# Designing an antibody against a Hydrogenophaga c-type cytochrome

This site on a c-type cytochrome from Hydrogenophaga sp. poses a mixed chemical problem. Tryptophan and leucine side chains lie near aspartates and an arginine, so a binder must cover nonpolar surface without leaving buried charges unpaired.

Target sequence: MKTTAPLSLALLTALLAGPAAASWNLALDKDCLACHGTPPRGDAPTIERLAKRSEGLRGNEEKIRQEAQKLRSRHDAVAHSQLSQADAERLVRWLADGAK

Starting antibody Fv: VH: EVKLEESGGGLVQPGGSMKLSCVASGFTFGASFMNWVRQSPEKGLEWVAEILHKALKYGTHYAESVKGRFTISRDDSKSSVYLQMNNLRPEDTGIYYCTRLGPSGKDYWGQGTLVTVSA VL: DIVLTQSPASLAVSLGQRATISCRASESVKVGPFYLVNWFQQKPGQPPKLLIYSANKLRSGVPARFSGSGSGTDFSLNIHPMEEDDIAMYFCQQTKAIPVTFGGGTKLEIK

In silico complex, binder last:
Amino acid sequence: MKTTAPLSLALLTALLAGPAAASWNLALDKDCLACHGTPPRGDAPTIERLAKRSEGLRGNEEKIRQEAQKLRSRHDAVAHSQLSQADAERLVRWLADGAK
Amino acid sequence: EVKLEESGGGLVQPGGSMKLSCVASGFTFGASFMNWVRQSPEKGLEWVAEILHKALKYGTHYAESVKGRFTISRDDSKSSVYLQMNNLRPEDTGIYYCTRLGPSGKDYWGQGTLVTVSA
Amino acid sequence: DIVLTQSPASLAVSLGQRATISCRASESVKVGPFYLVNWFQQKPGQPPKLLIYSANKLRSGVPARFSGSGSGTDFSLNIHPMEEDDIAMYFCQQTKAIPVTFGGGTKLEIK
Repeated sequence: MKTTAPLSLALLTALLAGPAAASWNLALDKDCLACHGTPPRGDAPTIERLAKRSEGLRGNEEKIRQEAQKLRSRHDAVAHSQLSQADAERLVRWLADGAK
Repeated sequence: EVKLEESGGGLVQPGGSMKLSCVASGFTFGASFMNWVRQSPEKGLEWVAEILHKALKYGTHYAESVKGRFTISRDDSKSSVYLQMNNLRPEDTGIYYCTRLGPSGKDYWGQGTLVTVSA
Repeated sequence: DIVLTQSPASLAVSLGQRATISCRASESVKVGPFYLVNWFQQKPGQPPKLLIYSANKLRSGVPARFSGSGSGTDFSLNIHPMEEDDIAMYFCQQTKAIPVTFGGGTKLEIK
């Protein structure tokens, strides 16, 4: 029920926009929107579709960690394999929360 | 230092063919979408074609005005992108730029190569 | 196709003053919280040079006197203070939809 971690000190000191805005900027900075934009390129899903697929992970940090590991192990995109585990978890958690 | 260098432009008669080349260095070419953008006094800047990278199966997109006549291709082993132009028309005249475009502010442009289609 | 209408076509601004160039999109250019509108500077004999991306983000190495703003479908490039080096053509571009499209350009001069 209340499994979300409190806002990190870094988020409180760095931005007024909160964690959702930081995660969108992370997606932009890591080139996720090159493939997952609107319209997406090739067979890549949109961010909205990824969020829909991920909603079952909401609040489950163990499954979020596992899904982030799977994302980083994909060999079909250099951007995925170059994510740190921490950034991949932030992105997967953000998607599970609805990509708001 | 990023460098994009186009070649292959020149004068051609209407109905003719021409192939442009672009060699790239200084960035991860194989992880980049590559584009051609042209510029003329009459139409300004006009996107022409894009080719995706290997992970997206080298998919292509074309401006409606060139679809069926132009073919974009790439050779990742040579860090090169190409534009085959067939059945050229006077309105295809312009400076053709090889570009890397993207939403994250990491775009690069070559110096351009002039294509003139005139009788 | 998303049409970008740029105005004015020509603009003369005194040194040290503000230049404002407008770009209106015919439909939404939004992806998430971002507006995928870019601004380019082009000097004679040179390719376009990116100044601003995602409507308001300054590209690394571009002077802070350049700024971008806007929301919805209305976007602006501001140059303040105006310097002689800023005499150029300026173009907006959207990358939200294929085809990628550009504004018609604005010639910026010193008054």

Numbering is sequential along each chain, and binder residues are marked VH or VL. All structures and outcomes here are computed, and none has been confirmed by experiment. Each design is built on and compared with the reference, the best design so far, initially the starting Fv.

## The VH charge pairs and VL loops

What does VH L56Y/R100T do?

Prediction: The modelled interface deteriorates sharply. In the reference, VH Leu56 lies against target Cys35 and Arg41, and VH Arg100 forms a salt bridge with target Asp31. Threonine removes that positive charge and tyrosine adds bulk, but the design cannot be placed reliably, so the cause remains uncertain.

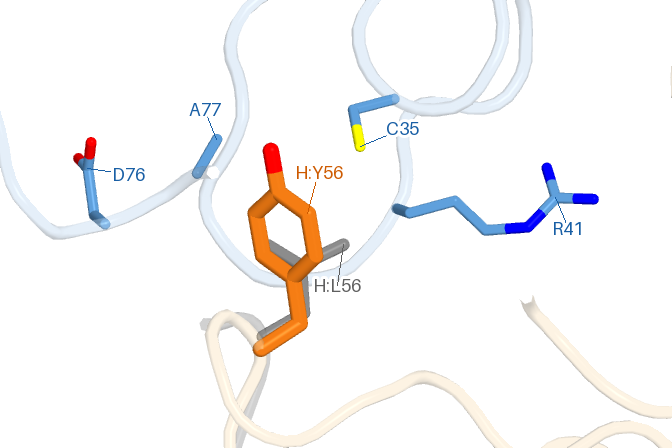
VH L56Y beside target Cys35 and Arg41, with the old side chain gray, the new one orange and target residues blue. Each close-up shows one of several predicted models, with close polar atoms joined by dashes; the text follows the consensus of the predictions, so the two can differ.

What if VH L56Y is paired with VL F34T?

Prediction: The predicted effect is strongly negative. VL Phe34 covers target Trp24, Asn25, Leu28 and Leu33, a patch that threonine is probably too small to span. No dependable binding geometry emerges, and VH Tyr56 may share the responsibility.

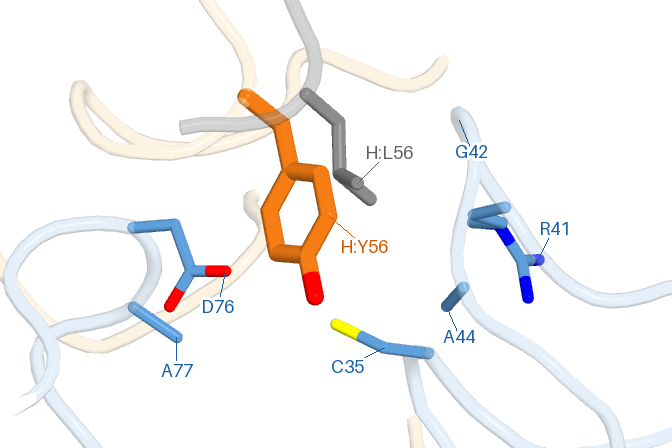
VH L56Y with target Cys35, Arg41, Ala44 and Asp76.

How does VL G32V/K57Y fare?

Prediction: It is predicted to be severely damaging. In the reference, VL Gly32 grazes target Trp24 and VL Lys57 rests on target Leu28. Valine may restrict a loop shape that glycine allows, but the new arrangement is too uncertain to tell.

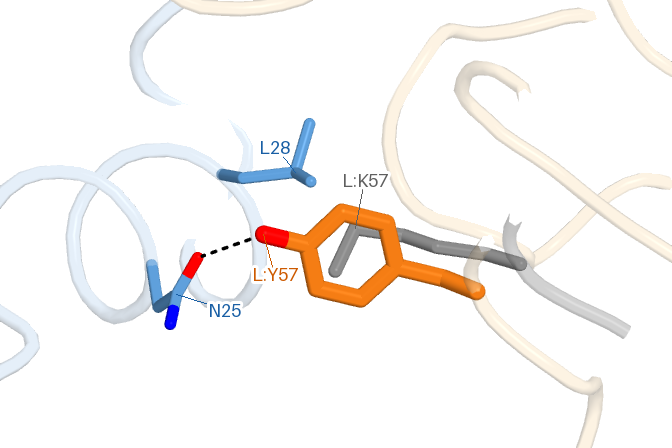
VL K57Y near target Asn25 and Leu28.

What follows from VL G32F/S54F?

Prediction: Predicted affinity falls. VL Phe32 now lies on target Trp24 and VL Phe54 on target Leu28, where contact was marginal. However, VH Leu52 loses target Arg41, VH Pro103 loses target Leu33, and VL Phe34 loses target Asn25. The added rings may gain local contact by shifting the wider fit.

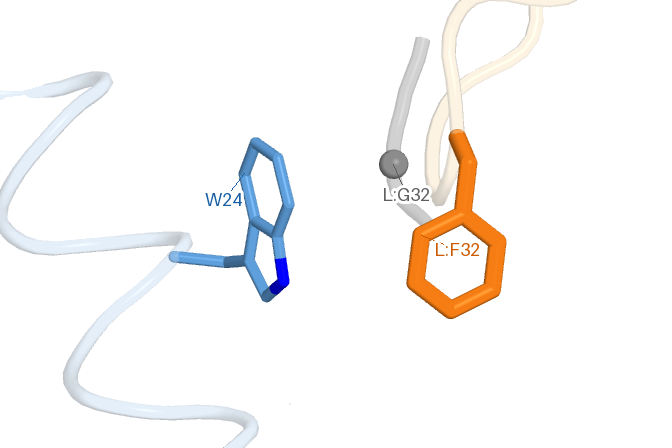
VL G32F beside target Trp24.

## The VH loops around target Cys35

How does the interface respond to VH F33L/K54R?

Prediction: The modelled interface improves, and this design becomes the reference. VH Leu33 keeps the phenylalanine's contacts with target Ala34 and Cys35 but gives up target Arg41. Where lysine had no stable partner, VH Arg54 hydrogen-bonds to the backbone of target His75 and rests against target Asp76.

Elsewhere, VH Leu56 reaches target Ala44 and VH Ser104 settles against target Asp31, although VH Lys106 loses its salt bridge to that aspartate. The smaller leucine may ease the fit, and arginine offers more hydrogen-bond donors, but their contributions cannot be separated.

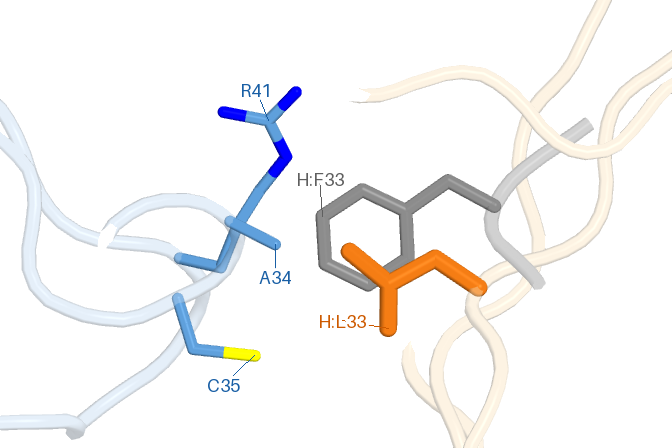
VH F33L with target Ala34, Cys35 and Arg41.

What does VH L56F/K57H change?

Prediction: Predicted affinity falls steeply. In the reference, VH Leu56 fits among target Cys35, Arg41 and Ala44, while VH Lys57 pairs with target Asp43. A rigid ring may fit poorly, and histidine is shorter than lysine and mostly neutral. There is no trustworthy pose in which to check either idea.

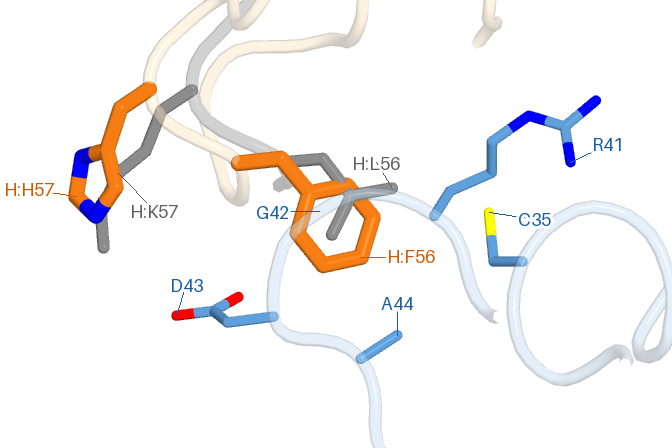
VH L56F/K57H near target Cys35, Arg41, Asp43 and Ala44.

What is the effect of VH T28K/L33M?

Prediction: The predicted effect is markedly negative. VH Thr28 brushes target Val78 and Gln82, whereas lysine finds no lasting partner. VH Met33 keeps target Ala34 but trades target Cys35 for Arg41, which suggests that leucine's branched shape suits this spot better.

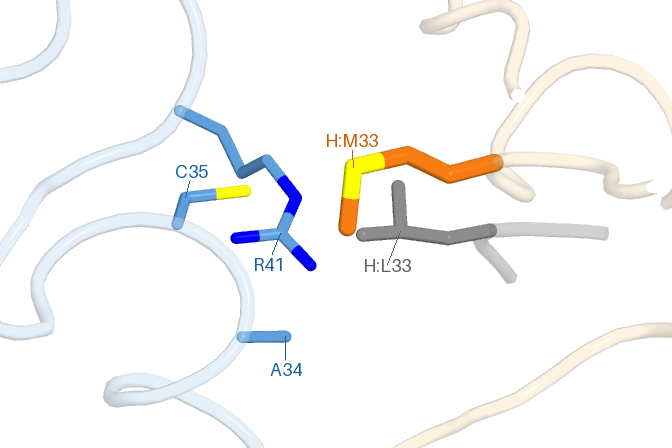
VH L33M with target Ala34, Cys35 and Arg41.

## The target's aspartates

How does VH R100Y/S104T compare with the reference?

Prediction: The modelled interface deteriorates greatly. VH Thr104 retains serine's hydrogen bond and packing with target Asp31, but VH Tyr100 loses the salt bridge and makes no consistent contact. VH Leu56 also leaves target Ala44, and VH Lys106 releases the backbone of target Asp29. The missing positive charge is the likeliest cause.

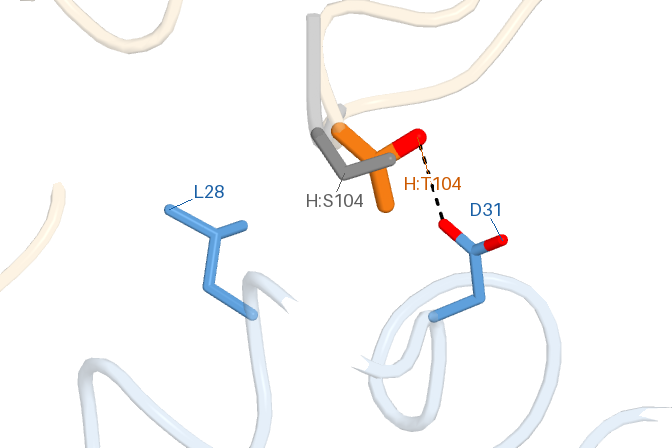
VH S104T beside target Leu28 and Asp31.

What happens with VH T28I and VL S54R?

Prediction: The pair is predicted to be highly damaging. Both positions gain contact: VH Ile28 lies against target Val78 and Gln82, while VL Arg54 hydrogen-bonds to target Asn25, rests on target Leu28 and forms a salt bridge with target Asp29. Meanwhile, VH Leu33 loses target Cys35, and VH Pro103 loses target Leu33 and Ala34. Gains at the edges seem to cost central packing.

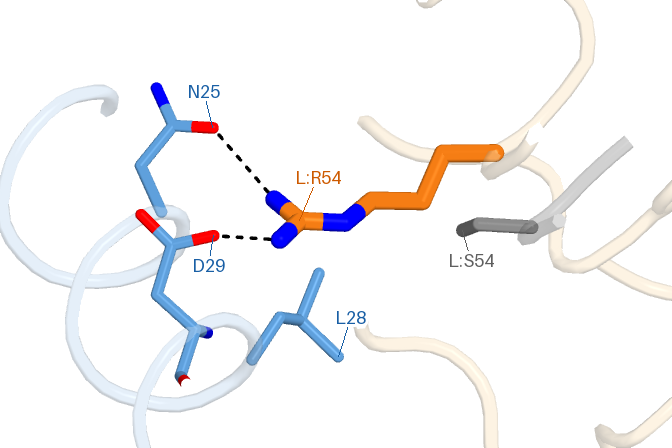
VL S54R with target Asn25, Leu28 and Asp29.

Where does VH K57V/S104R lead?

Prediction: Predicted affinity falls a long way. VH Val57 cannot keep the salt bridge to target Asp43. VH Arg104 pairs with target Asp29, abandoning serine's hydrogen bond to target Asp31, and VH Arg100 loses its bridge too. VH His61 gains target Arg41, but VH Leu56 loses it and VH Leu33 leaves target Cys35. The new charge pair apparently cannot replace the old network.

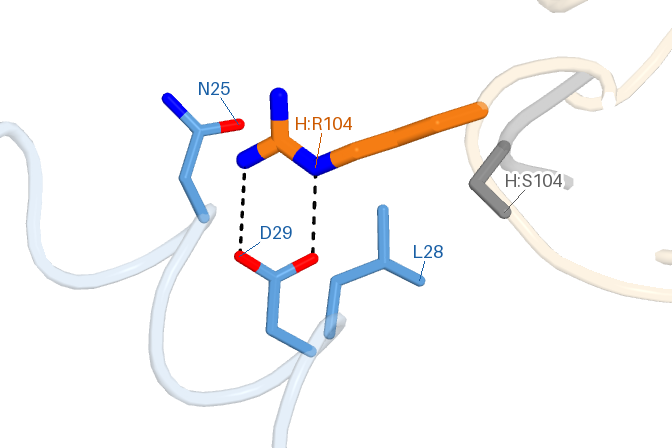
VH S104R near target Asn25, Leu28 and Asp29, with the old binder superimposed on the new pose.

What comes of VH S104L with VL K57A?

Prediction: The modelled interface deteriorates severely. Leucine lacks the hydroxyl that VH Ser104 offers target Asp31, and alanine lacks the long chain that VL Lys57 lays against target Leu28. Either loss could matter, but the design has no reliable placement.

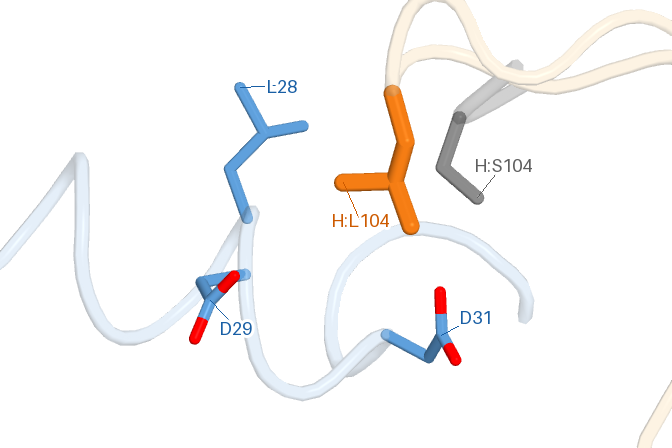
VH S104L beside target Leu28, Asp29 and Asp31.

## The nonpolar surface from target Trp24 to Cys35

What do VH L33A and VL P33K do together?

Prediction: Their predicted effect is strongly negative. Alanine shortens the side chain covering target Ala34 and Cys35, and lysine replaces the proline ring against target Trp24 with a flexible, charged chain. Lost packing is plausible, though the complex is too uncertain to show it.

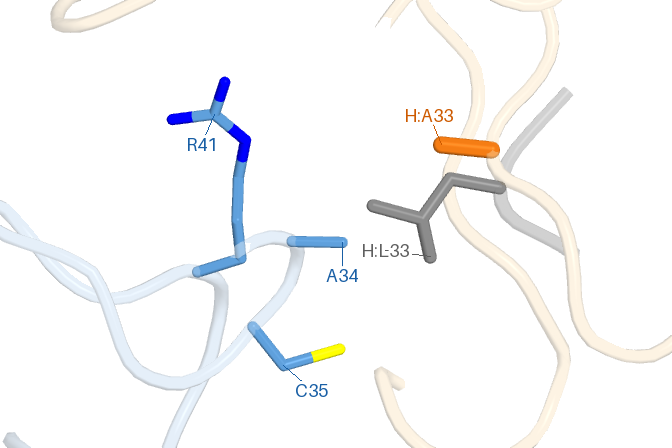
VH L33A with target Ala34, Cys35 and Arg41.

And VH H53Y with VL P33F?

Prediction: Predicted affinity falls sharply. In the reference, VH His53 only skims target Cys35, and VL Pro33 sits on target Trp24. Larger rings may crowd these sites, or the VL loop may need proline's rigidity. No credible pose settles the question.

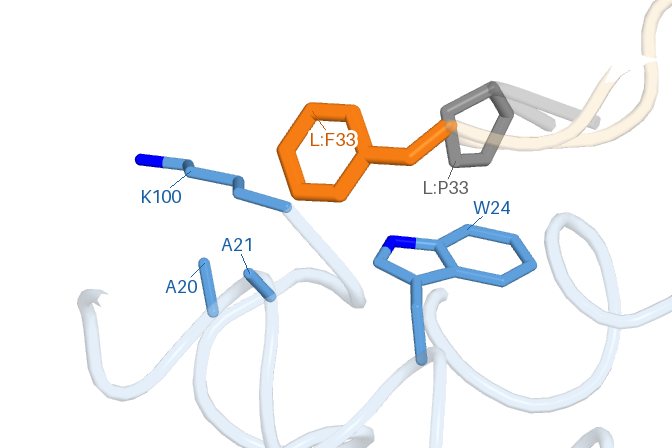
VL P33F near target Ala20, Ala21, Trp24 and Lys100.

What results from VL L36F/T95V?

Prediction: The design is predicted to be advantageous and becomes the reference. VL Phe36 reaches target Leu28 and Leu33, where leucine made no regular contact. VL Val95, like threonine, only grazes target Arg41. VH Thr28 gains target Gln82, and VH Ser104 adds a hydrogen bond to the backbone of target Leu28.

VH Pro103 and VL Val31 give up target Leu33. The new ring plausibly covers this nonpolar patch better, although an indirect contribution from VL Val95 cannot be excluded.

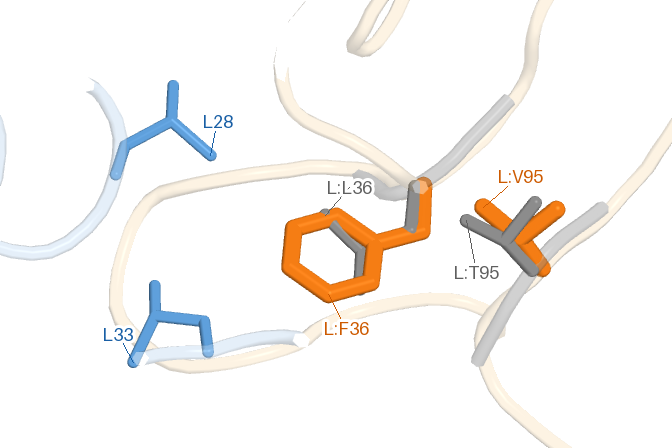
VL L36F/T95V with target Leu28 and Leu33.

How does VH P103A with VL F36L turn out?

Prediction: The modelled interface deteriorates. VH Pro103 presses against target Leu28 and Ala34, whereas alanine merely brushes target Leu28 and Asp31. VL Leu36 again falls short of the target. VL Val31 regains target Leu33 but loses target Gly37, and VH Ser104 loses its bond to the target backbone. Both edits reduce packing, so both may contribute.

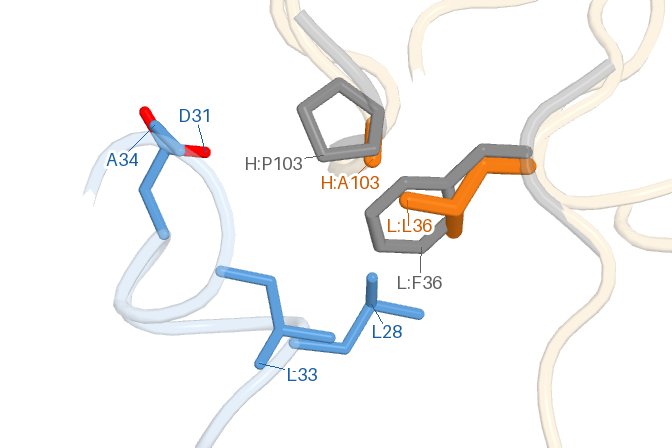
VH P103A and VL F36L with target Leu28, Asp31, Leu33 and Ala34.

## The whole interface

The best design carries VH F33L/K54R and VL L36F/T95V. Its interface is modelled with confidence and improves greatly on the start.

Final sequence: VH: EVKLEESGGGLVQPGGSMKLSCVASGFTFGASLMNWVRQSPEKGLEWVAEILHRALKYGTHYAESVKGRFTISRDDSKSSVYLQMNNLRPEDTGIYYCTRLGPSGKDYWGQGTLVTVSA VL: DIVLTQSPASLAVSLGQRATISCRASESVKVGPFYFVNWFQQKPGQPPKLLIYSANKLRSGVPARFSGSGSGTDFSLNIHPMEEDDIAMYFCQQVKAIPVTFGGGTKLEIK

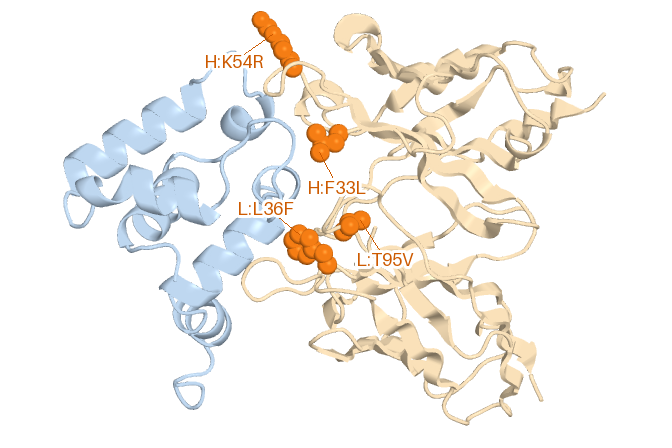
The final complex, with the target pale blue, the binder pale orange and side chains changed from the start as orange spheres.

The predictions favor rings over the target's Trp24, Leu28 and Leu33 patch, supplied by VL Pro33, VL Phe34, VL Phe36 and VH Pro103. Around target Cys35, they favor medium-sized, branched side chains in VH Leu33 and VH Leu56. They also favor keeping charges matched: VH Arg100 and the hydroxyl of VH Ser104 for target Asp31, VH Lys57 for target Asp43, and VH Glu50, which was never varied, for target Arg41.

Because edits come in pairs, preferences at single positions remain inferences. The predictions argue against aromatics at VH position 56, replacing VL Gly32 or VL Pro33, removing the charge of VH Lys57 or VH Arg100, and adding peripheral contacts at the expense of central packing.